The target is a DUF3599 family protein from Clostridium, possibly a single domain of it, with the sequence: MKHNDKLVITRTSTVKDPATHIVKPVTETFPSTGFYSCRLGRANGSLVQMSPQGTFIQQLKLYVPDVNANVKAGDIATINGTTRYIVSNPYKPNNHHIEADVTYKEEV

The starting antibody Fv, with its heavy (H:) and light (L:) chains each numbered sequentially, is: VH: EVQLVESGGGLVQPGGSLRLSCAASGFTFSDYNMNWVRQAPGKGLEWVGFIRDKDQGGTTEYSTSVKGRFTISRDNSKNTLYLQMNSLRAEDTAVYYCARQDYQGYLDFWGQGTLVTVSS VL: DIQMTQSPSSLSASVGDRVTITCRASSSIGFVHWYQQKPGKAPKLLIYDTNNLESGVPSRFSGSGSGTDYTLTISSLQPEDFATYYCQQFGRRPLTFGQGTKLEIK

Co-folded model of the target and the binder:
């Protein structure tokens, strides 16, 4: 199985200063330099279409060979520098690699 | 250090052709999408097109203003990006930049540009 | 193609002023990037993914927005901020830039 796609993970969170209670956004990128190798494939026969406005949701399966890759639900996955997805359901089959669902919503 | 150096610009007559080169160093060239962006004198930035990295098959996309006239190619063994410009028009007069596309999709390193002047 | 329209096309401001530059997309997009270009120089990335400062960019720069409307703000203008600023849409091909906003310091 070839993993020719390039993945960068972007995660936005917040940090609260315990003294001032000011909440600031913090954005992290994984890996900190370069990319994770990955592959996109078909989701397990699922194509979810959210209507009544005819919104079309495309769901794909993300495969990441590096089992230690920092991938979490809610992350933004940028693939090959051109396309972005929202990550859900990341898991590690037999601790060999990461699989996750990714969703791209095309606006019409 | 990442460096991008454009060359091959010059004066050309309308209807003529010109080939630009961009020499890349300081990074694994074949792993990156590469872009051409131009800027007409006194005007803003205009995306010309890009070429995908080696693993994506080196496929290209172009702006509508140049599609069919310009061809982007790369030689990964020479770390060089090319822009072949044919059927040149006066409106193609610009400084031409090559730019590296980061894996997050923004253009993180730019060359200093090479000037193409299309004039009778 | 997504058209990116910047406002204003140019402005003059004094050191210390708060400056806001807007970028409007012709249809909804996810993110913009902002570039600074000084005369005779190549553009330089300032802000990626709408609101994230590139390394080494001063904290007086900030970005915000969603959908079709995006802004770049300089909270206290400095003499070195004299430049032209461009937004760039990401996520839809072809990639497009705004026409630019020229910022002059009085």
């Amino acid at each position: 199985m070839k993993h020719n796609d390039k993945l960068v993970i972007t995660r936005t969170s917040t940090v609260k200063d315990p003294a001032t209670h000011i909440v600031k956004p913090v954005t992290e990128t994984f890996p900190s330099t370069g990319f994770y190798s990955c592959r996109l494939g078909r989701a397990n026969g699922s194509l979810v279409q959210m209507s009544p406005q005819g919104t079309f949701i495309q769901q794909l399966k993300l495969y990441v060979p590096d089992v230690n890759a920092n991938v979490k639900a809610g992350d933004i996955a940028t693939i090959n520098g051109t396309t972005r997805y929202i990550v859900s359901n990341p898991y590690k089959p037999n601790n060999h690699h990461i699989e996750a669902d990714v969703t791209y919503k095309e606006e019409v | 250090e990442v460096q991008l150096v454009e060359s091959g610009g010059g004066l050309v007559q309308p209807g003529g052709s010109l080939r630009l080169s961009c020499a890349a160093s300081g990074f694994t060239f074949s792993d990156y999408n590469m872009n051409w962006v131009r800027q007409a004198p006194g005007k803003g930035l205009e995306w010309v097109g890009f070429i995908r990295d080696k693993d994506q098959g080196g496929t290209t996309e172009y702006s509508t203003s140049v599609k069919g006239r310009f061809t982007i190619s790369r030689d990964n063994s020479k770390n060089t990006l090319y822009l072949q410009m044919n059927s040149l028009r006066a409106e193609d007069t610009a400084v031409y930049y090559c730019a590296r596309q980061d894996y997050q999709g923004y253009l993180d390193f730019w060359g200093q540009g090479t000037l193409v002047t299309v004039s009778s | 193609d997504i058209q990116m329209t910047q406002s204003p096309s140019s402005l003059s401001a004094s050191v210390g002023d708060r400056v806001t530059i807007t970028c409007r997309a012709s249809s909804s997009i996810g993110f913009v990037h902002w570039y600074q270009q000084k005369p005779g120089k190549a553009p330089k990335l300032l802000i990626y993914d709408t609101n994230n400062l590139e390394s080494g960019v001063p904290s007086r720069f900030s970005g915000s927005g969603s959908g079709t409307d995006y802004t770049l703000t300089i909270s206290s203008l400095q003499p070195e901020d004299f430049a032209t600023y461009y937004c760039q849409q990401f996520g839809r091909r072809p990639l497009t830039f705004g026409q630019g906003t020229k910022l002059e310091i009085k």

All structures and outcomes here are computed predictions, and none rests on a binding measurement.

What does the substitution H:N33Y, in CDR-H1, do to the starting design? It is predicted to destabilize the complex severely. H:N33 hydrogen-bonds to the backbone of target N80, whereas the tyrosine variant has no reliable pose. A short amide probably suits this close approach to the main chain, where a long, rigid ring could not place its polar group in the same spot. The starting design remains the working design.

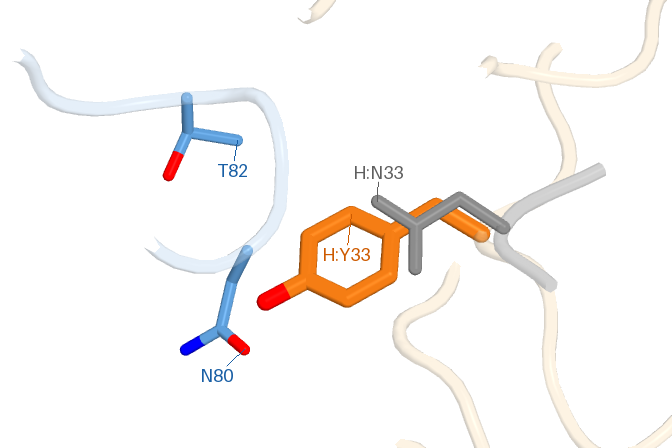
H:N33Y beside target N80 and T82, with the old side chain in gray, the new one in orange and target residues in blue. Dashes in these pictures mark polar contacts in a single prediction; a bond that most other predictions lack is treated as absent in the text.

How does H:Y103K, in CDR-H3, fare? The modelled interface deteriorates sharply. H:Y103 lies against target K6, V8, G34 and F35, and forms a backbone-to-backbone hydrogen bond with G81. With lysine, the binder cannot be placed with confidence. The likely cost is the loss of a broad, flat packing surface, perhaps compounded by a positive charge next to target K6.

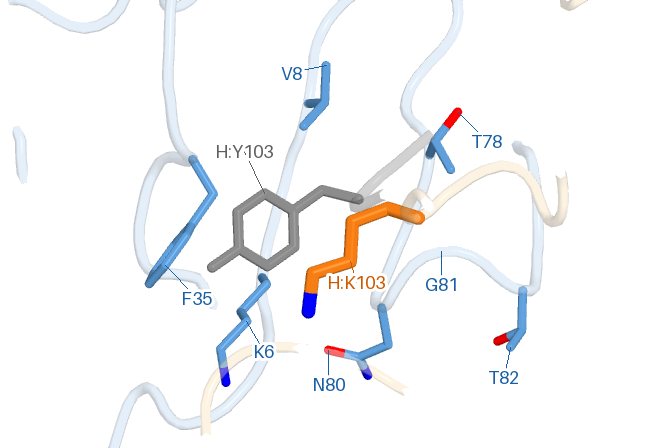
H:Y103K, overlaid on the working design's pose, near target K6, V8, F35 and G81.

What follows from H:D55H, in CDR-H2? The variant comes out far behind in the prediction. H:D55 rests against target N4 and makes a salt bridge with K6; the histidine version yields no trustworthy arrangement. Histidine is bulkier and lacks the negative charge, which suggests that pairing with the lysine matters.

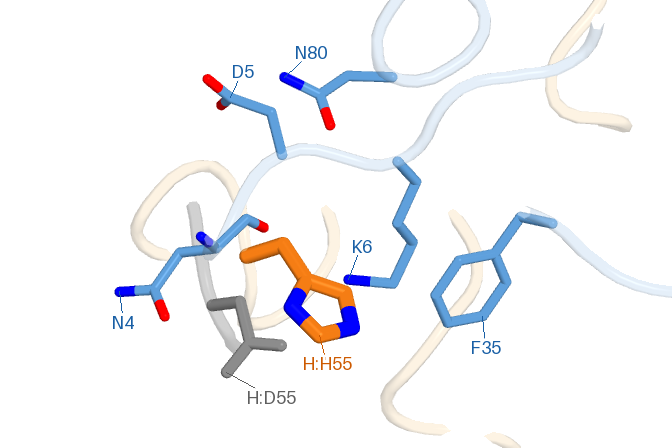
H:D55H, overlaid on the working design's pose, near target N4, D5 and K6.

What happens when H:Q56D in CDR-H2 is combined with H:Y103G? The pair is greatly inferior by the score. H:Q56 hydrogen-bonds to target D5, N80 and the backbone of N4, and also leans on N80. Aspartate is shorter, cannot donate those bonds and would bring a like charge toward D5, while glycine removes the ring at H:103 entirely. No dependable pose emerges, and this variant alone cannot divide the blame.

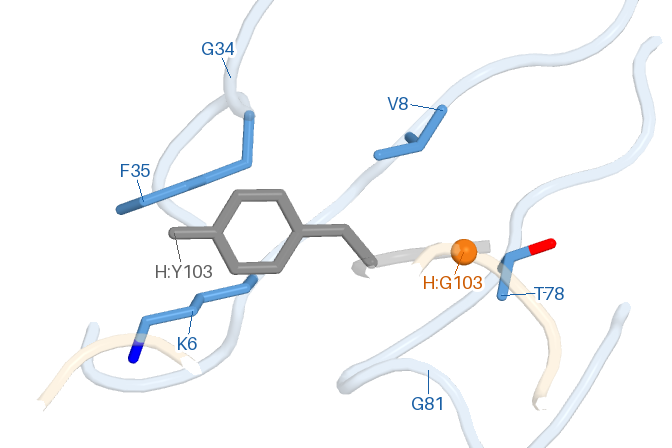
H:Y103G, overlaid on the working design's pose, near target K6, V8, G34 and F35.

What is the effect of L:F90Y, in CDR-L3? The prediction is essentially unchanged. L:F90 contacts target T82, whereas the tyrosine lies against R84 and V108 and hydrogen-bonds to R84. Nearby, L:R93 gains packing and a salt bridge with target E107, plus a hydrogen bond to the backbone of V108, but H:Q56 loses its bond to the N4 backbone. New contacts need not add up to a net gain, and the substitution is not kept.

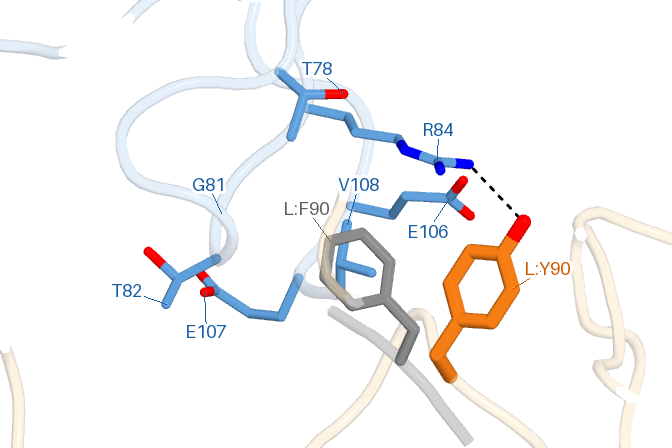
L:F90Y among target T82, R84, E107 and V108.

Where does H:Q104K, in CDR-H3, leave the design? It comes out about level. The glutamine touches target V8 and hydrogen-bonds to T10, and its backbone bonds to R84. Lysine gives up both bonds, keeps V8 and reaches T29. Meanwhile L:F90 shifts from target T82 to V108, and L:R93 forms a salt bridge with E107. The glutamine's hydrogen bonds seem replaceable, though nothing is gained overall, so the working design stays as it is.

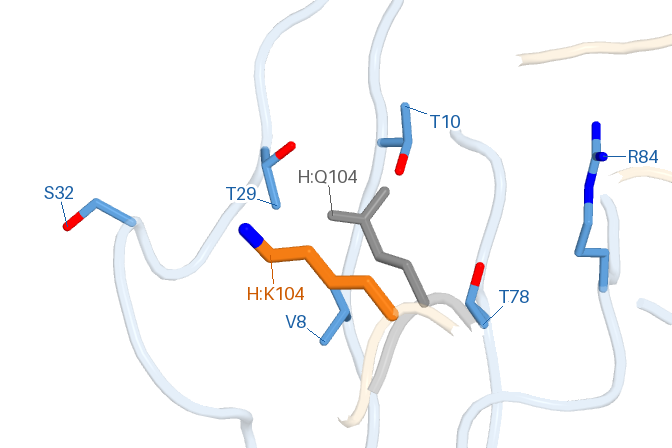
H:Q104K with target V8, T10, T29 and R84.

How does the complex respond to H:Y103S? The substitution is predicted to destabilize it heavily, and the binding pose becomes uncertain. Serine retains a hydroxyl but cannot span target K6, V8, G34 and F35 as tyrosine does. A small polar group is apparently no stand-in for the ring.

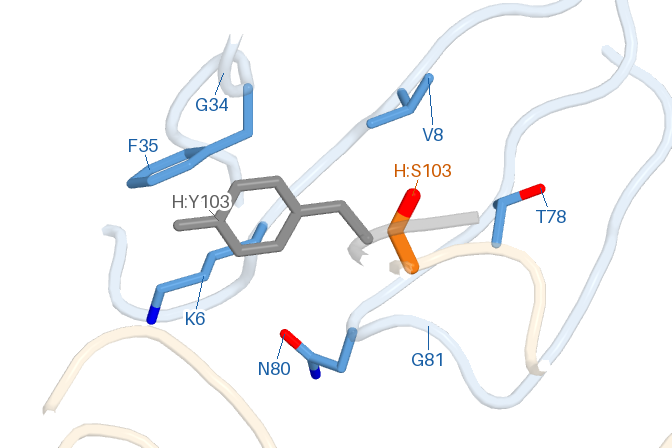
H:Y103S, overlaid on the working design's pose, near target K6, V8, G34 and F35.

What comes of L:S28D, in CDR-L1? The modelled interface deteriorates drastically. The serine only grazes target E107, yet the aspartate variant has no credible pose. So slight a contact does not explain so large an effect, although repulsion between the new carboxylate and E107 is a plausible contributor.

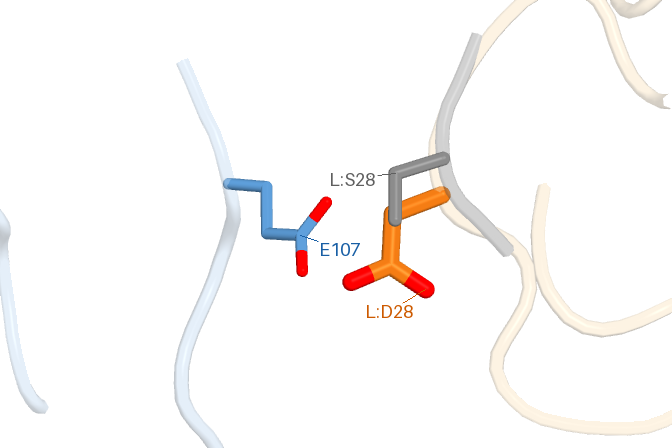
L:S28D, overlaid on the working design's pose, beside target E107.

What does H:Y103G do on its own? It falls far behind in the prediction, again without a settled pose. Glycine could in principle keep the backbone bond to target G81, but it has no side chain to cover K6, V8, G34 and F35, and it may loosen the loop. This substitution is enough to account for the earlier result with H:Q56D, whose own effect remains unknown.

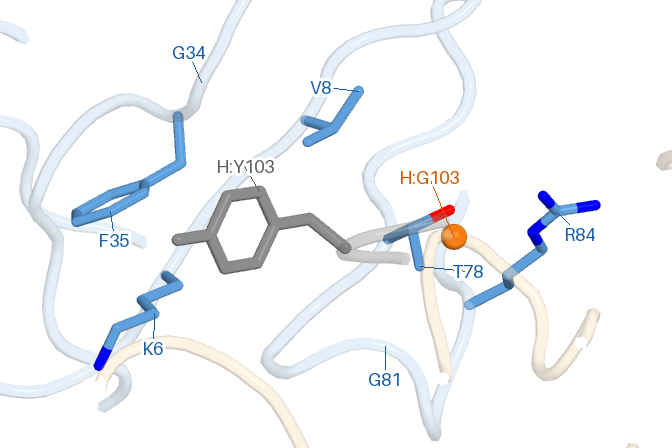
H:Y103G, overlaid on the working design's pose, near target K6, V8, F35 and G81.

How do H:G105Y in CDR-H3 and L:F90W perform together? The variant is far inferior by the score. Beforehand, H:G105 just brushes target G81 and L:F90 sits against T82; afterward, no placement is convincing. Both substitutions add bulk beside the same stretch of target, so crowding is a reasonable guess, but neither can be singled out.

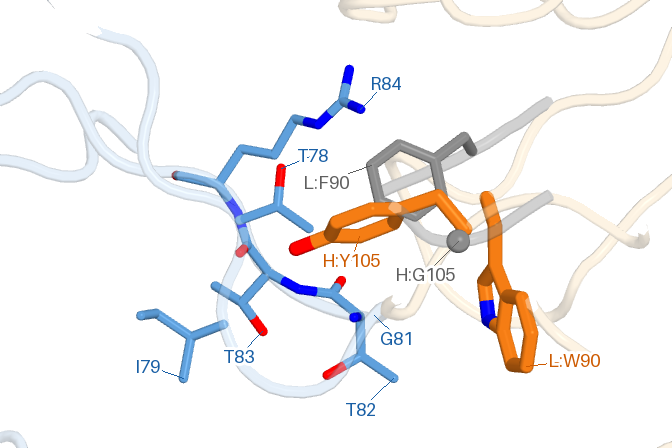
H:G105Y and L:F90W, overlaid on the working design's pose, near target G81, T82 and R84.

What results from pairing H:F50N in CDR-H2 with H:Y103K? A large destabilization of the complex is predicted, with no well-defined pose. Two rings disappear: H:F50 from against target T82, and H:Y103 from the patch around K6 and F35. Since H:Y103K is already very damaging alone, the variant says little about asparagine at H:50, except that it offers no rescue.

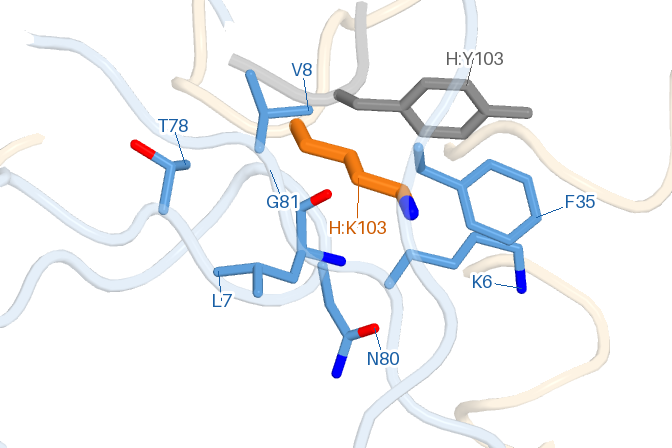
H:Y103K, overlaid on the working design's pose, near target K6, V8 and F35.

How does L:F31M, in CDR-L1, compare with the working design? It comes out behind in the prediction, plainly though less dramatically than the earlier setbacks. L:F31 lies against target R84, and with methionine the pose is in doubt. An aromatic face is a good partner for arginine's flat, charged group, and a flexible side chain may not supply the same support despite being hydrophobic.

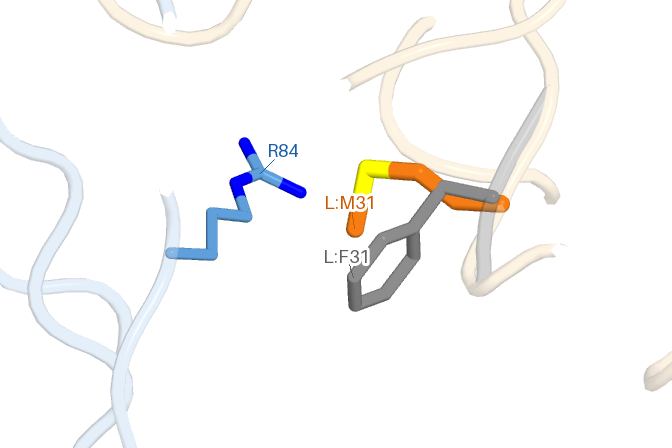
L:F31M, overlaid on the working design's pose, beside target R84.

What is the consequence of H:D53L, in CDR-H2? The modelled interface deteriorates severely. H:D53 forms a salt bridge with target K6, which leucine cannot make, and the variant finds no reliable placement. Taken with H:D55H, this suggests that the lysine needs both aspartates, with neither able to cover for the other.

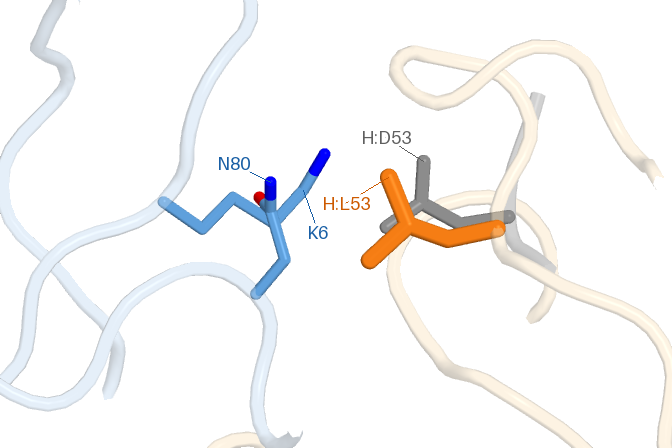
H:D53L, overlaid on the working design's pose, near target K6 and N80.

What does H:Y103F bring about? It is predicted to stabilize the complex greatly. Phenylalanine stays against target K6, G34 and F35, while the V8 contact and the backbone bond to G81 drop away. Elsewhere, H:Y106 gains a hydrogen bond to target R84, L:F31 extends to E106 and V108, and L:F90 leaves T82.

Lysine, serine and glycine all fare badly here, so the ring appears to be what counts. The tyrosine hydroxyl has no evident bonding partner, and removing it may let the binder settle better against the target's C-terminal end. This variant becomes the working design.

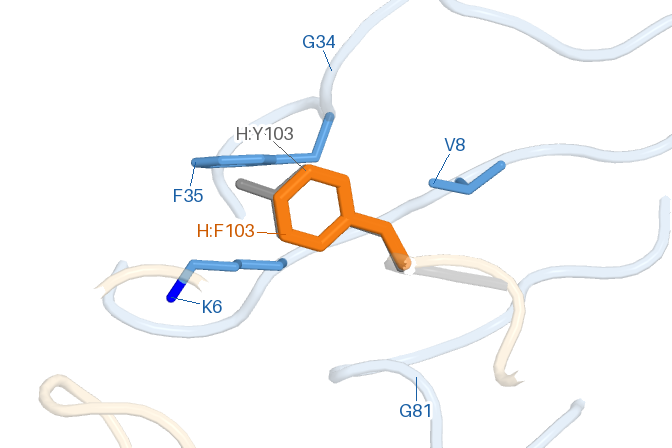
H:Y103F with target K6, V8, G34, F35 and G81.

What happens when H:D31Y in CDR-H1 and L:L95W in CDR-L3 are added to it? The modelled interface improves clearly. H:D31 touches only target K6, whereas the tyrosine contacts both K6 and F35. L:L95 has no consistent target contact, but tryptophan reaches V108. H:F103 also recovers the backbone bond to target G81. Each larger ring covers additional nonpolar surface, a plausible source of the gain, though their shares cannot be separated. Both are carried into the working design.

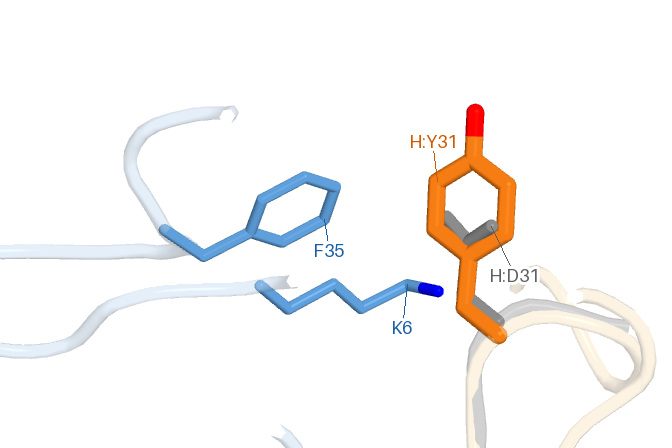
H:D31Y next to target K6 and F35.

How does L:F90R play out in this setting? It is clearly superior by the score. The phenylalanine now rests against target V108, and arginine keeps that contact, while the backbone bond between H:F103 and target G81 is lost again. The contacts do not explain the improvement. A positive charge may suit the acidic end of the target, around E106 and E107, but no salt bridge from L:R90 appears. The substitution joins the working design.

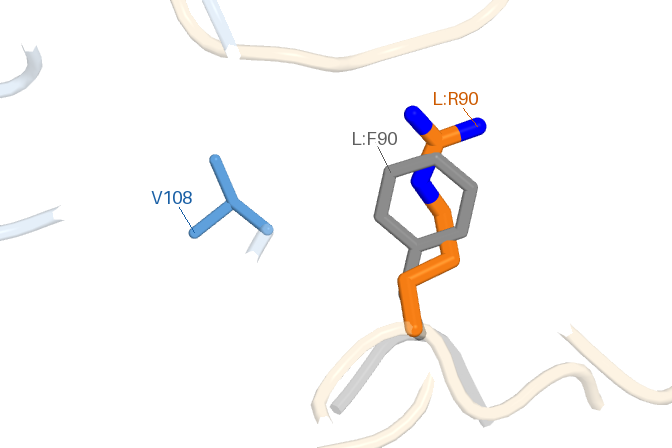
L:F90R beside target V108.

What do H:D53P and H:Q56L do in combination? They are predicted to destabilize the complex profoundly, leaving the pose unresolved. Proline cannot replace the salt bridge to target K6 and may distort CDR-H2. Leucine cannot reproduce the glutamine's hydrogen bonds to target D5, N80 and the N4 backbone. The result agrees with H:D53L, but does not isolate either change.

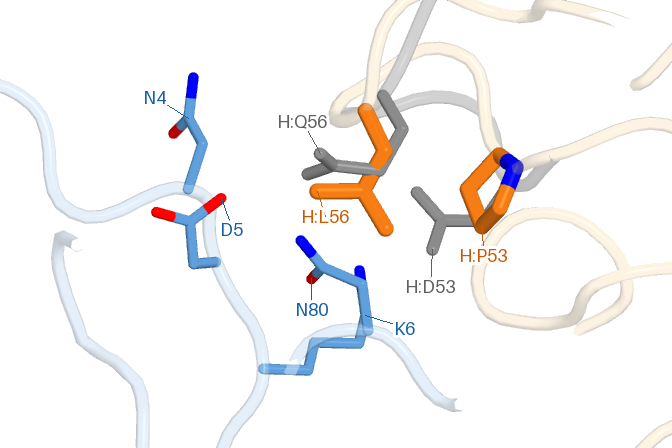
H:Q56L and H:D53P, overlaid on the working design's pose, near target N4, D5, K6 and N80.

How does a variant with H:F50I and L:R90Y turn out? It lands far behind in the prediction. H:F50 sits firmly against target T82, which the shorter isoleucine scarcely reaches. Tyrosine at L:90 keeps the V108 contact but gives up the positive charge, and H:Q56 loses its bond to the target N4 backbone. Tyrosine roughly matched phenylalanine at L:90 earlier, so losing arginine may explain part of the drop and poorer packing at T82 the rest, though the two are not separated here.

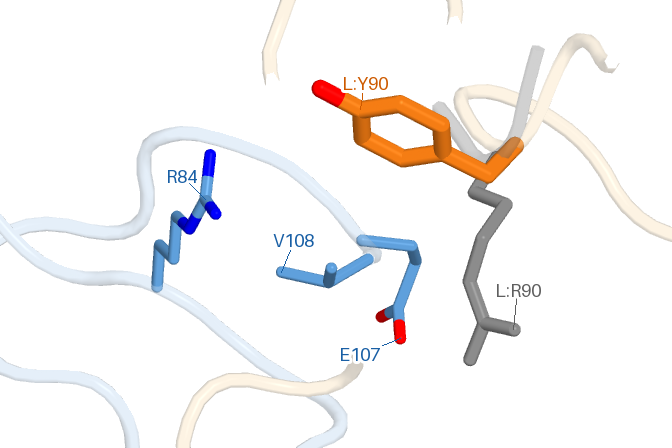
L:R90Y near target R84, E107 and V108.

The best design overall carries H:D31Y, H:Y103F, L:F90R and L:L95W. It is far superior to the start by the score, and its interface is predicted with confidence.

Its sequence is: VH: EVQLVESGGGLVQPGGSLRLSCAASGFTFSYYNMNWVRQAPGKGLEWVGFIRDKDQGGTTEYSTSVKGRFTISRDNSKNTLYLQMNSLRAEDTAVYYCARQDFQGYLDFWGQGTLVTVSS VL: DIQMTQSPSSLSASVGDRVTITCRASSSIGFVHWYQQKPGKAPKLLIYDTNNLESGVPSRFSGSGSGTDYTLTISSLQPEDFATYYCQQRGRRPWTFGQGTKLEIK

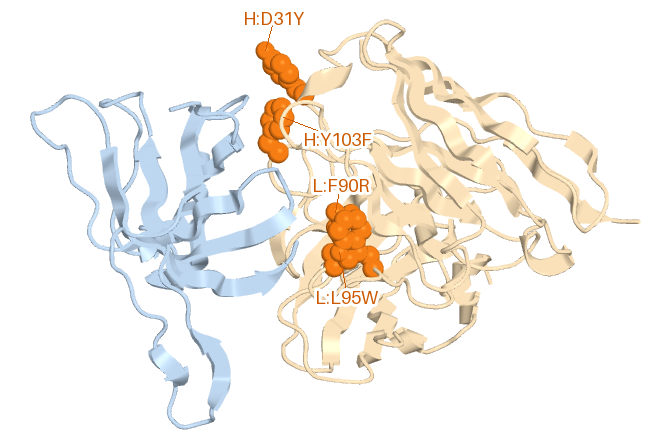
The whole final complex, with the target in pale blue, the binder in pale orange and side chains that differ from the start as orange spheres.

For this target, the predictions favor an aromatic ring at H:103 against target K6, G34 and F35, with phenylalanine the best residue tried. They favor acids at both H:53 and H:55 for target K6, a short amide at H:33 for the N80 backbone, and phenylalanine at L:31 against R84, which also pairs with L:D49. Around target V108 they prefer arginine at L:90. Tyrosine at H:31 and tryptophan at L:95 are supported as a pair. Keeping H:F50 on target T82 and H:Q56 by N4, D5 and N80 looks prudent, although neither is changed in isolation, while H:104 tolerates lysine.

The predictions argue against small or positively charged residues at H:103, removal of either aspartate bridging target K6, a bulky ring at H:33, an acid at L:28 near target E107, and simultaneous enlargement of H:105 and L:90.